The target was an SseB protein N-terminal domain-containing protein from Actinomycetes.

Target sequence: MSYSVFVQRFAHGDAAPMDDALAQELLAPYVVRSEPEFGFVRIAASDGGRADVYASPGSLMVSRFSWGGILDVLAGLVERLDAVLLLQEGVAVLATAGQRAHLPPELQPDAVVVDLTGAAVRAVIEGL

Starting nanobody, numbered sequentially along the chain: QVQLVESGGGLVQPRGSLRLSCAASGFTLRFTPMSWYRQAPGKEREMVSTIYFNPDFTNYSDSVKGRFTISRDNAKNTVYLHMNSLKPEDTAVYYCNAERIRGNPWGQGTQVTVSS

Predicted starting complex, target first:
């Protein structure tokens, strides 16, 4: 799968910094390959699912990911980093209704509030 | 309706330069990963470059790295490919595409021809 999603924080209608060190710490238990000079790690969940994660300041791009355990890892990152999951189609998946007002205006109408689990994330992606 | 329109191709001498444009309508490309692909006659379409919503994060195929630069103008809803140091092997039809899994039809593209 070449589908990409983003762990991204927003505030006051724009992209906002997130705790990049915490993001690295939260990913560390899952890392099976690292190329830090390129901001790259490959992660594996306990069910054997994999994902490629690319980091830049304030943002994670997640590509080539399996369903299942990887989506649970992503849901946990989003929660711990006070972020949203931005889907490739431009749909933001939110943990709380209050987060909608922090999104850029062009993302607000299509944003979806879910109980942030891997299963809920999968359901949103499949329903697009 | 989503529409992507490529332009800026043409005939150019070796080591010349061109700028390709990809105008998007029907969606805001600001938060969508955008890519350039190319297809030479008799070959499969190949990725050239990708730009993400964070413009400092880009990817290039090895064959174009250092010569091509992808960029985006969010106000114009347009993605560019700045091509420098062009070579005959860069001759192809160039397509832009949103990195969306669903509903991503290919457009007509724009022809780039580098004479030898």
């Amino acid at each position: 799968m070449s589908y990409s999603v983003f762990v991204q924080r927003f505030a006051h209608g724009d992209a906002a910094p997130m705790d990049d060190a915490l993001a690295q710490e939260l990913l560390a238990p899952y890392v099976v390959r690292s190329e830090p000079e390129f901001g790259f790690v490959r992660i594996a969940a306990s069910d054997g699912g994999r994902a490629d994660v690319y980091a830049s300041p304030g943002s994670l791009m997640v590509s080539r990911f399996s369903w299942g355990g990887i989506l649970d890892v992503l849901a946990g990152l989003v929660e711990r980093l006070d972020a949203v999951l931005l889907l490739q189609e431009g749909v933001a998946v939110l943990a709380t209704a209050g987060q909608r007002a922090h999104l850029p205006p062009e993302l607000q109408p299509d944003a979806v509030v879910v109980d942030l689990t891997g299963a809920a994330v999968r359901a949103v992606i499949e329903g697009l | 309706q989503v529409q992507l329109v490529e332009s800026g191709g043409g005939l150019v001498q070796p080591r010349g330069s061109l700028r390709l444009s990809c105008a998007a309508s029907g969606f805001t490309l600001r938060f969508t990963p955008m890519s350039w692909y190319r297809q030479a006659p008799g070959k499969e379409r190949e990725m050239v470059s990708t730009i993400y919503f964070n413009p400092d994060f880009t990817n290039y195929s090895d064959s174009v790295k250092g010569r091509f630069t992808i960029s985006r103008d969010n106000a114009k809803n347009t993605v560019y490919l700045h091509m420098n140091s062009l070579k005959p092997e860069d001759t192809a039809v160039y397509y832009c595409n949103a990195e969306r899994i669903r509903g991503n039809p290919w457009g007509q593209g724009t022809q780039v021809t580098v004479s030898s």

All structures and binding effects here were computed with a model, and none was measured.

Once P to F at position 33, Y to V at 52 and R to N at 100 were introduced, the nanobody became a weaker predicted binder. Binder Y52 had rested on target F6 and M61, while binder P33 and R100 lay against target Q88, with R100 also reaching E89. The variant could not be placed reliably, so no single mutation could be blamed.

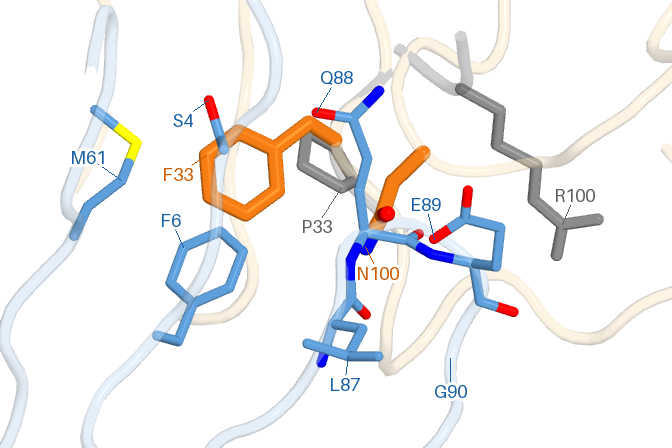
R to N at 100 and P to F at 33, laid onto the baseline pose near target Q88 and E89, with old side chains gray, new ones orange and target residues blue. Each close-up shows one of several predicted models, with close polar atoms joined by dashes; some don't hold up in repeat predictions, and the text doesn't count them.

Following P to L at 33, F to D at 53 and R to I at 100, the target was predicted to be bound worse than by the baseline. No dependable pose emerged. Binder F53 had packed against target F6 and Q8, where a small charged aspartate would plausibly be a poor substitute for a ring.

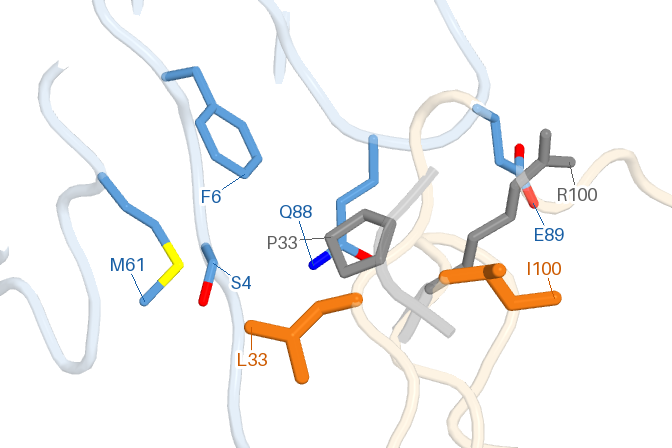
R to I at 100 and P to L at 33, with target Q88 and E89.

What P to F at 33, F to Y at 57 and E to P at 99 produced was weaker predicted binding. Binder F57 had covered target Y54, S56 and M61, and binder E99 had only grazed Q88. Proline restricts the backbone and might have distorted CDR3, but the pose was too uncertain to tell.

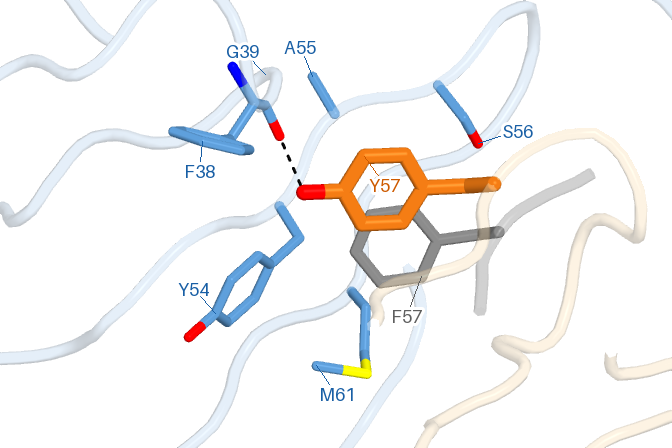
F to Y at 57, with target Y54, S56 and M61.

When the binder took on F to Y at 53 and F to D at 57, the result was a predicted loss of binding, again without a trustworthy pose. Both mutations made CDR2 more polar where it met the strands bearing target F6 and M61. Burying polar groups is costly unless they find partners.

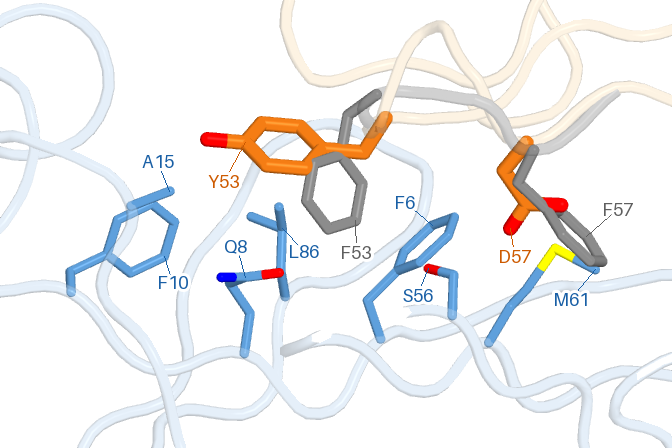
F to D at 57 and F to Y at 53, laid onto the baseline pose near target F6, Q8 and M61.

The variant with F to G at 31 and R to Y at 102 showed weaker predicted binding than the baseline. Its placement was unresolved. Binder R102 had made no lasting contact, whereas F31 had leaned on target P104, E106 and L107, so removing that ring seemed the likelier cause.

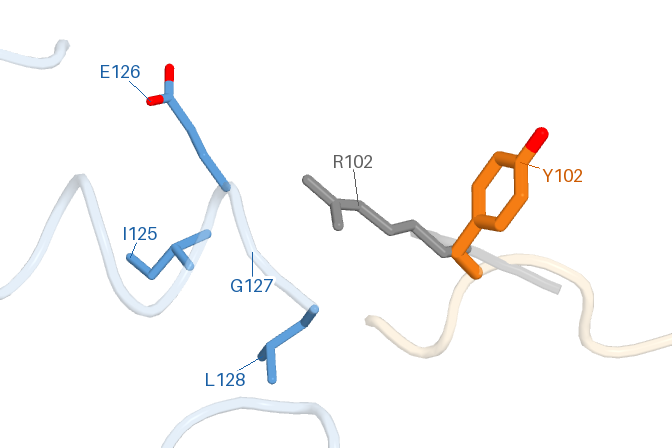
R to Y at 102, laid onto the baseline pose near target E126 and L128.

Once R to H at 30, F to N at 31 and R to K at 100 were introduced, the nanobody bound more weakly in the model, which settled on no pose. Binder R30 had formed a salt bridge with target D14, which a shorter, mostly neutral histidine would struggle to keep. Asparagine also offered little of the nonpolar surface of binder F31. The starting design remained the baseline.

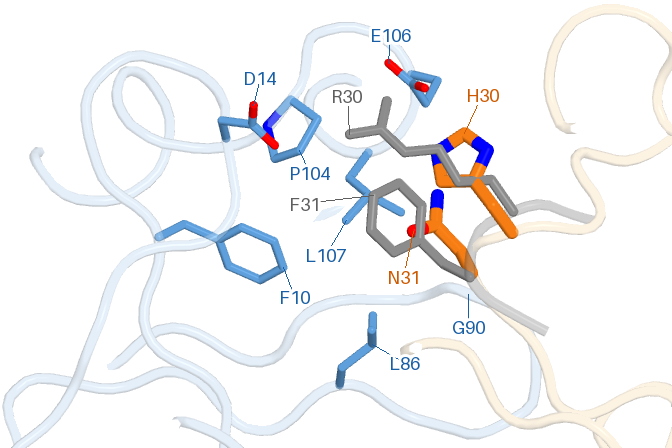
F to N at 31 and R to H at 30, laid onto the baseline pose near target D14, P104 and L107.

Following T to H at 32, E to S at 99 and I to Y at 101, the target was predicted to be bound far better. Binder T32 had lacked a stable contact, but H32 hydrogen-bonded to the backbone of target Q88 and packed against E89. Binder R100 gained a salt bridge to E89, perhaps helped by losing the neighboring negative charge. Neither S99 nor Y101 touched the target consistently. All three mutations entered the new baseline, their separate contributions unknown.

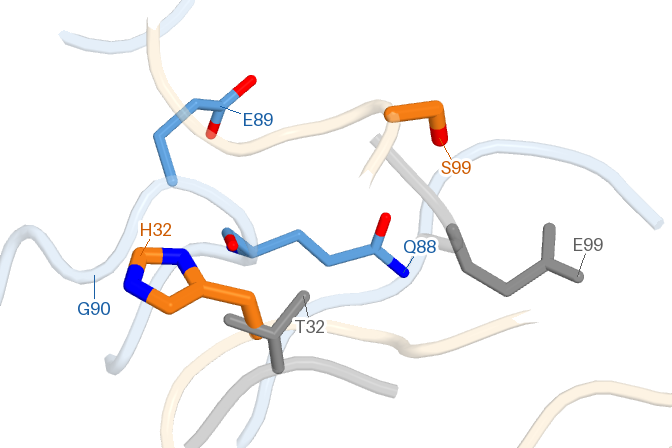
T to H at 32 and E to S at 99, with target Q88, E89 and G90.

What F to L at 53, N to S at 54 and R to W at 100 produced was much weaker predicted binding, with no credible pose. Binder F53 had by now been touching target F6, Q8, F10 and L86, while N54 was peripheral. Leucine offered less surface than the ring, and tryptophan could not replace the charge pairing of binder R100 with target E89.

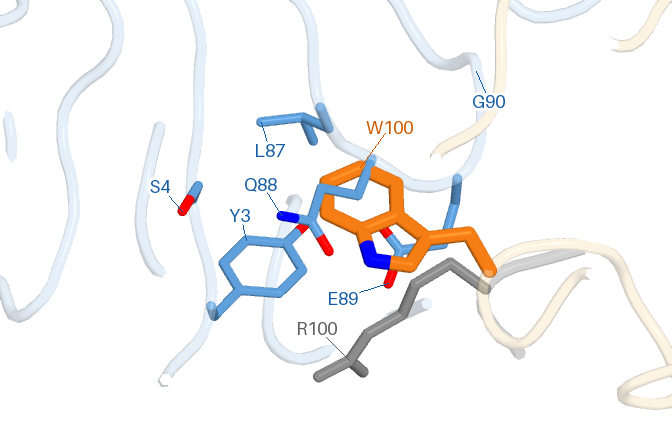
R to W at 100, laid onto the baseline pose near target Y3, Q88 and E89.

When the binder took on P to A at 33 and F to W at 53, the result was a predicted improvement. Alanine has the backbone NH that proline lacks, and binder A33 added a backbone-to-backbone hydrogen bond with target Q88. The broader W53 kept target F6, Q8 and L86 and touched A15 in place of F10, which binder F31 picked up. Binder R30 gained a salt bridge to target E106, H32 shifted its hydrogen bond to the E89 backbone, and R100 left Y3 and Q88. Both mutations were carried forward.

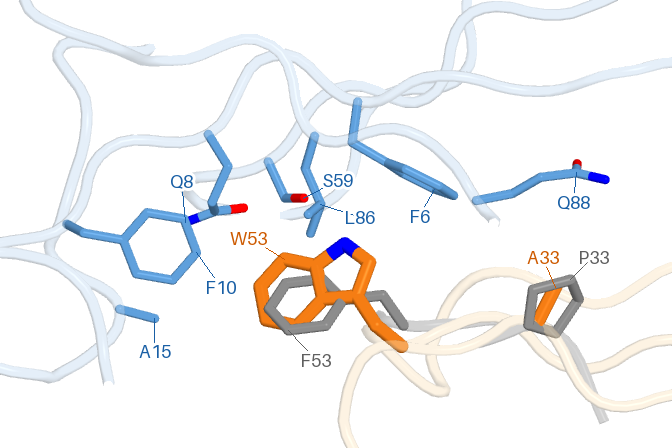
F to W at 53 and P to A at 33, with target F6, A15, L86 and Q88.

The variant with H to F at 32, S to M at 99 and Y to F at 101 showed far weaker predicted binding than the baseline. All three still touched the target, but binder F32 could not make histidine's hydrogen bond to the E89 backbone. Binder F101 lost the hydrogen bond that Y101 now made to target D110, though it gained a backbone bond to E89. Links from binder R30 to target E106 and binder N54 to target S59 also vanished. Packing apparently did not repay the lost polar contacts.

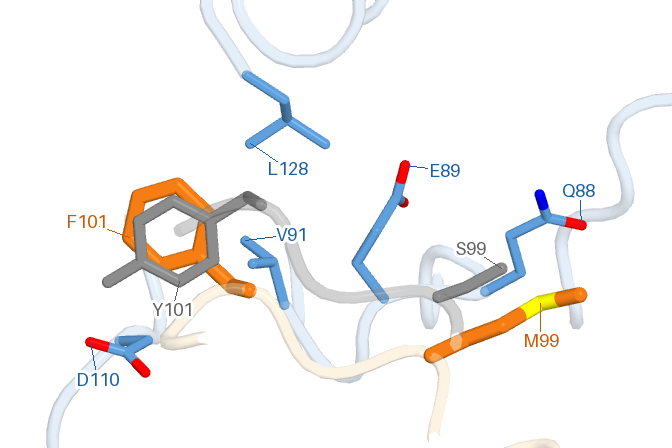
Y to F at 101 and S to M at 99, with target Q88, V91, D110 and L128.

Once Y to R at 52, D to Q at 56 and R to I at 100 were introduced, the nanobody became a much weaker predicted binder and could not be positioned with confidence. Binder Y52 had hydrogen-bonded to target S4 while covering F6 and M61, a largely nonpolar spot that probably disfavored a charge. Binder D56 had hydrogen-bonded to target S56, while R100 had only brushed E89.

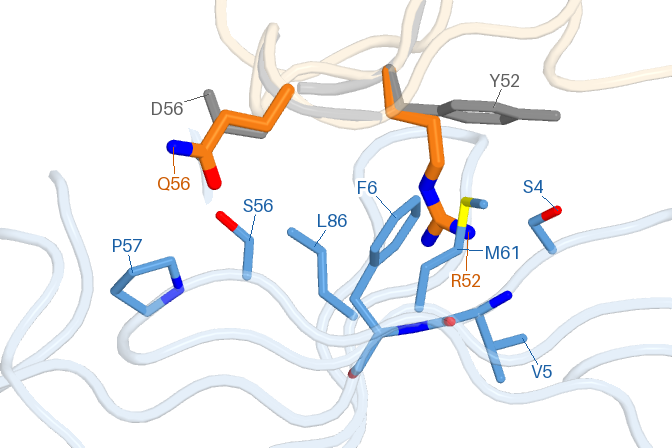
Y to R at 52 and D to Q at 56, laid onto the baseline pose near target S4, F6, S56 and M61.

Following N to D at 54 and F to Q at 57, the target was predicted to be bound far worse. Binder F57 had spread across target F6, Y54, A55, S56, S59 and M61, of which Q57 kept only M61. Binder D54 hydrogen-bonded to target S56 instead of S59, and binder D56 lost its own hold there. New contacts from binder W53 to target Q8 and F10 evidently did not compensate.

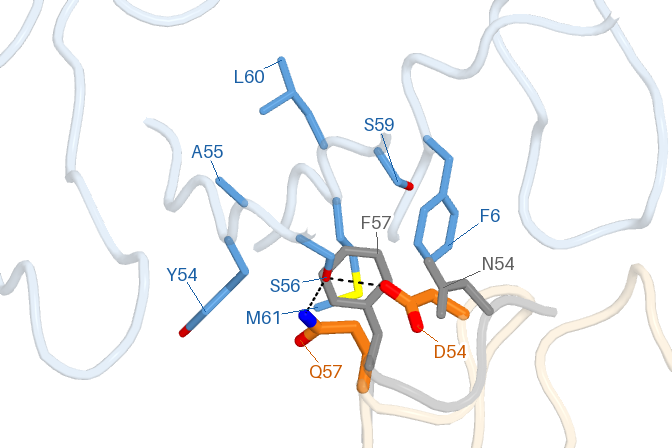
F to Q at 57 and N to D at 54, with target F6, S56, S59 and M61.

What D to H at 56 and F to Q at 57 produced was also far weaker predicted binding. Binder H56 lost contact with target S56, and Q57 reached only Y54 and M61. As in the previous round, the salt bridge from binder R30 to target E106 disappeared. The shared glutamine suggested that the missing ring mattered, although it was never tested alone.

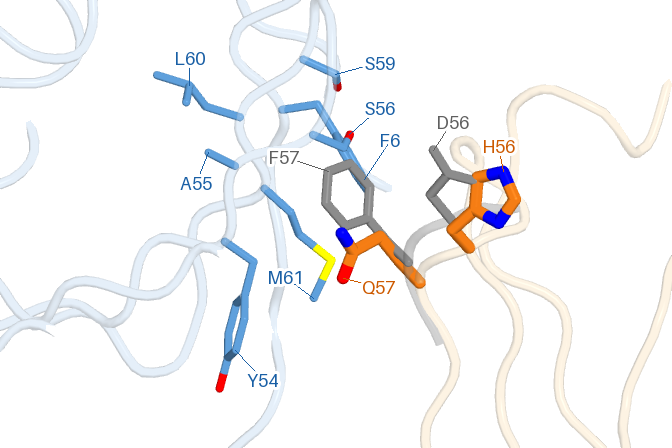
F to Q at 57 and D to H at 56, with target Y54, S56 and M61.

When the binder took on H to K at 32, F to L at 57 and Y to I at 101, the result was a predicted loss of binding. Binder K32 preserved the hydrogen bond to the target E89 backbone. Binder L57 held only target F6 and M61, and the neighboring hydrogen bonds to S56 and S59 were lost, suggesting that hydrophobicity alone was insufficient. Binder I101 traded target V91, D110 and L128 for E89.

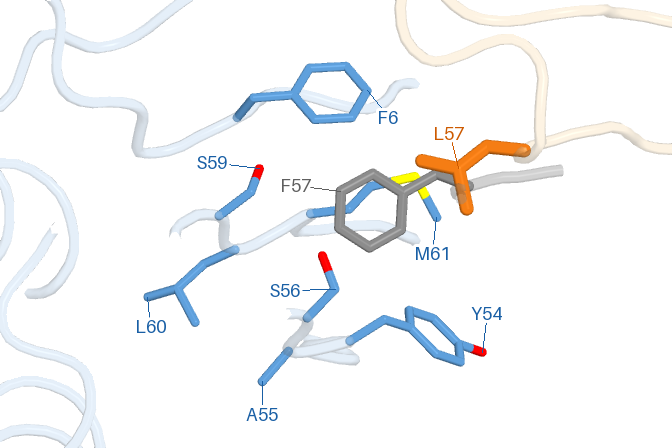
F to L at 57, with target F6, Y54 and M61.

The variant with H to V at 32, S to E at 99 and N to S at 104 showed stronger predicted binding and became the baseline. Binder V32 only skimmed the target, and S104 stayed clear of it, as N104 had. The restored E99 made a backbone hydrogen bond to target Q88, and binder R100 packed on E89. Binder Y101 moved from target V91 and D110 toward Y3 and W67, while R30 lost its bridge to D14. These mixed changes did not clearly explain the gain, but they showed that the hydrogen bonds of binder H32 and the Y101 side chain were dispensable.

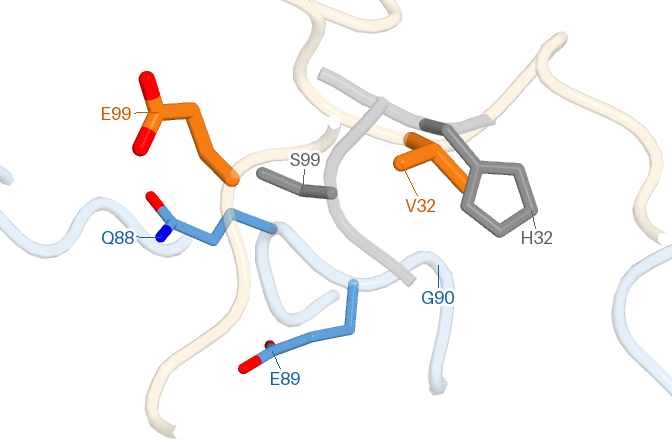
H to V at 32 and S to E at 99, with target Q88, E89 and G90.

Once R to K at 30, Y to M at 52 and R to F at 102 were introduced, predicted binding became much weaker and the pose uncertain. Binder R30 had paired with target E106, Y52 had covered S4, F6 and M61, and R102 now hydrogen-bonded to the backbone of E126 and L128. Lysine kept the charge, but methionine lacked a ring and phenylalanine had no side-chain donors.

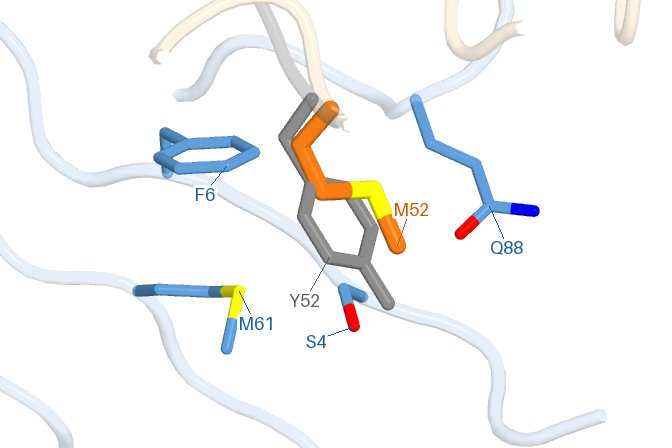
Y to M at 52, with target S4, F6 and M61.

Following Y to I at 52, D to T at 56 and R to H at 100, the target was predicted to be bound far worse, with no convincing placement. The mutations disturbed the binder's contacts with target F6 and M61, with S56 and with E89, respectively. Branched isoleucine may have been a poor stand-in for a flat ring.

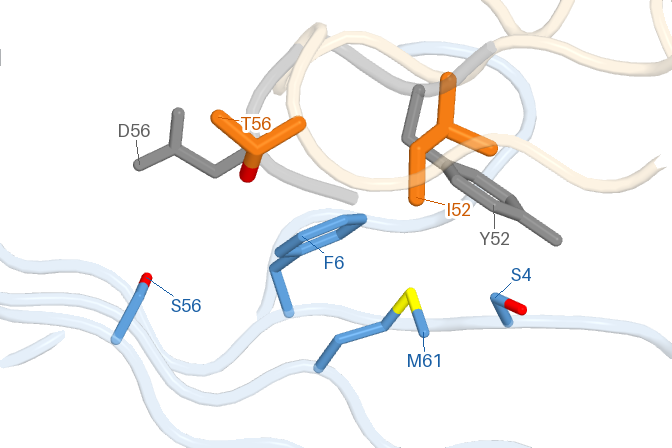
Y to I at 52 and D to T at 56, with target S4, F6, S56 and M61.

The best design came from round 15. It had a confidently modelled interface and was predicted to bind far better than the start, differing by T to V at 32, P to A at 33, F to W at 53, I to Y at 101 and N to S at 104.

Final sequence: QVQLVESGGGLVQPRGSLRLSCAASGFTLRFVAMSWYRQAPGKEREMVSTIYWNPDFTNYSDSVKGRFTISRDNAKNTVYLHMNSLKPEDTAVYYCNAERYRGSPWGQGTQVTVSS

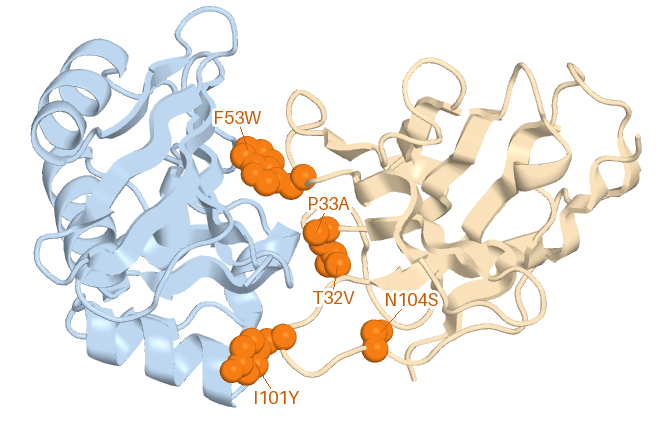
The final complex, with the target pale blue, the binder pale orange and side chains that differ from the start as orange spheres.

Overall, the predictions favored aromatic cover for the target's strands around F6 and M61, supplied by binder Y52, W53 and F57, with N54 and D56 hydrogen-bonding to target S59 and S56. Binder F31 lay against target F10, P104 and L107, and R30 paired with E106. At the target's Q88 and E89 loop, they favored backbone hydrogen bonds from binder A33, E99 and Y101, with R100 alongside. Binder Y101 also packed on target Y3 and W67, and R102 bonded to the backbone at the target's C-terminus.

The predictions disfavored variants that gave up the rings at binder positions 31, 52, 53 or 57, put bulky residues at 33, or replaced D56 or R100. Because mutations always came in groups, these preferences remained inferences about each position.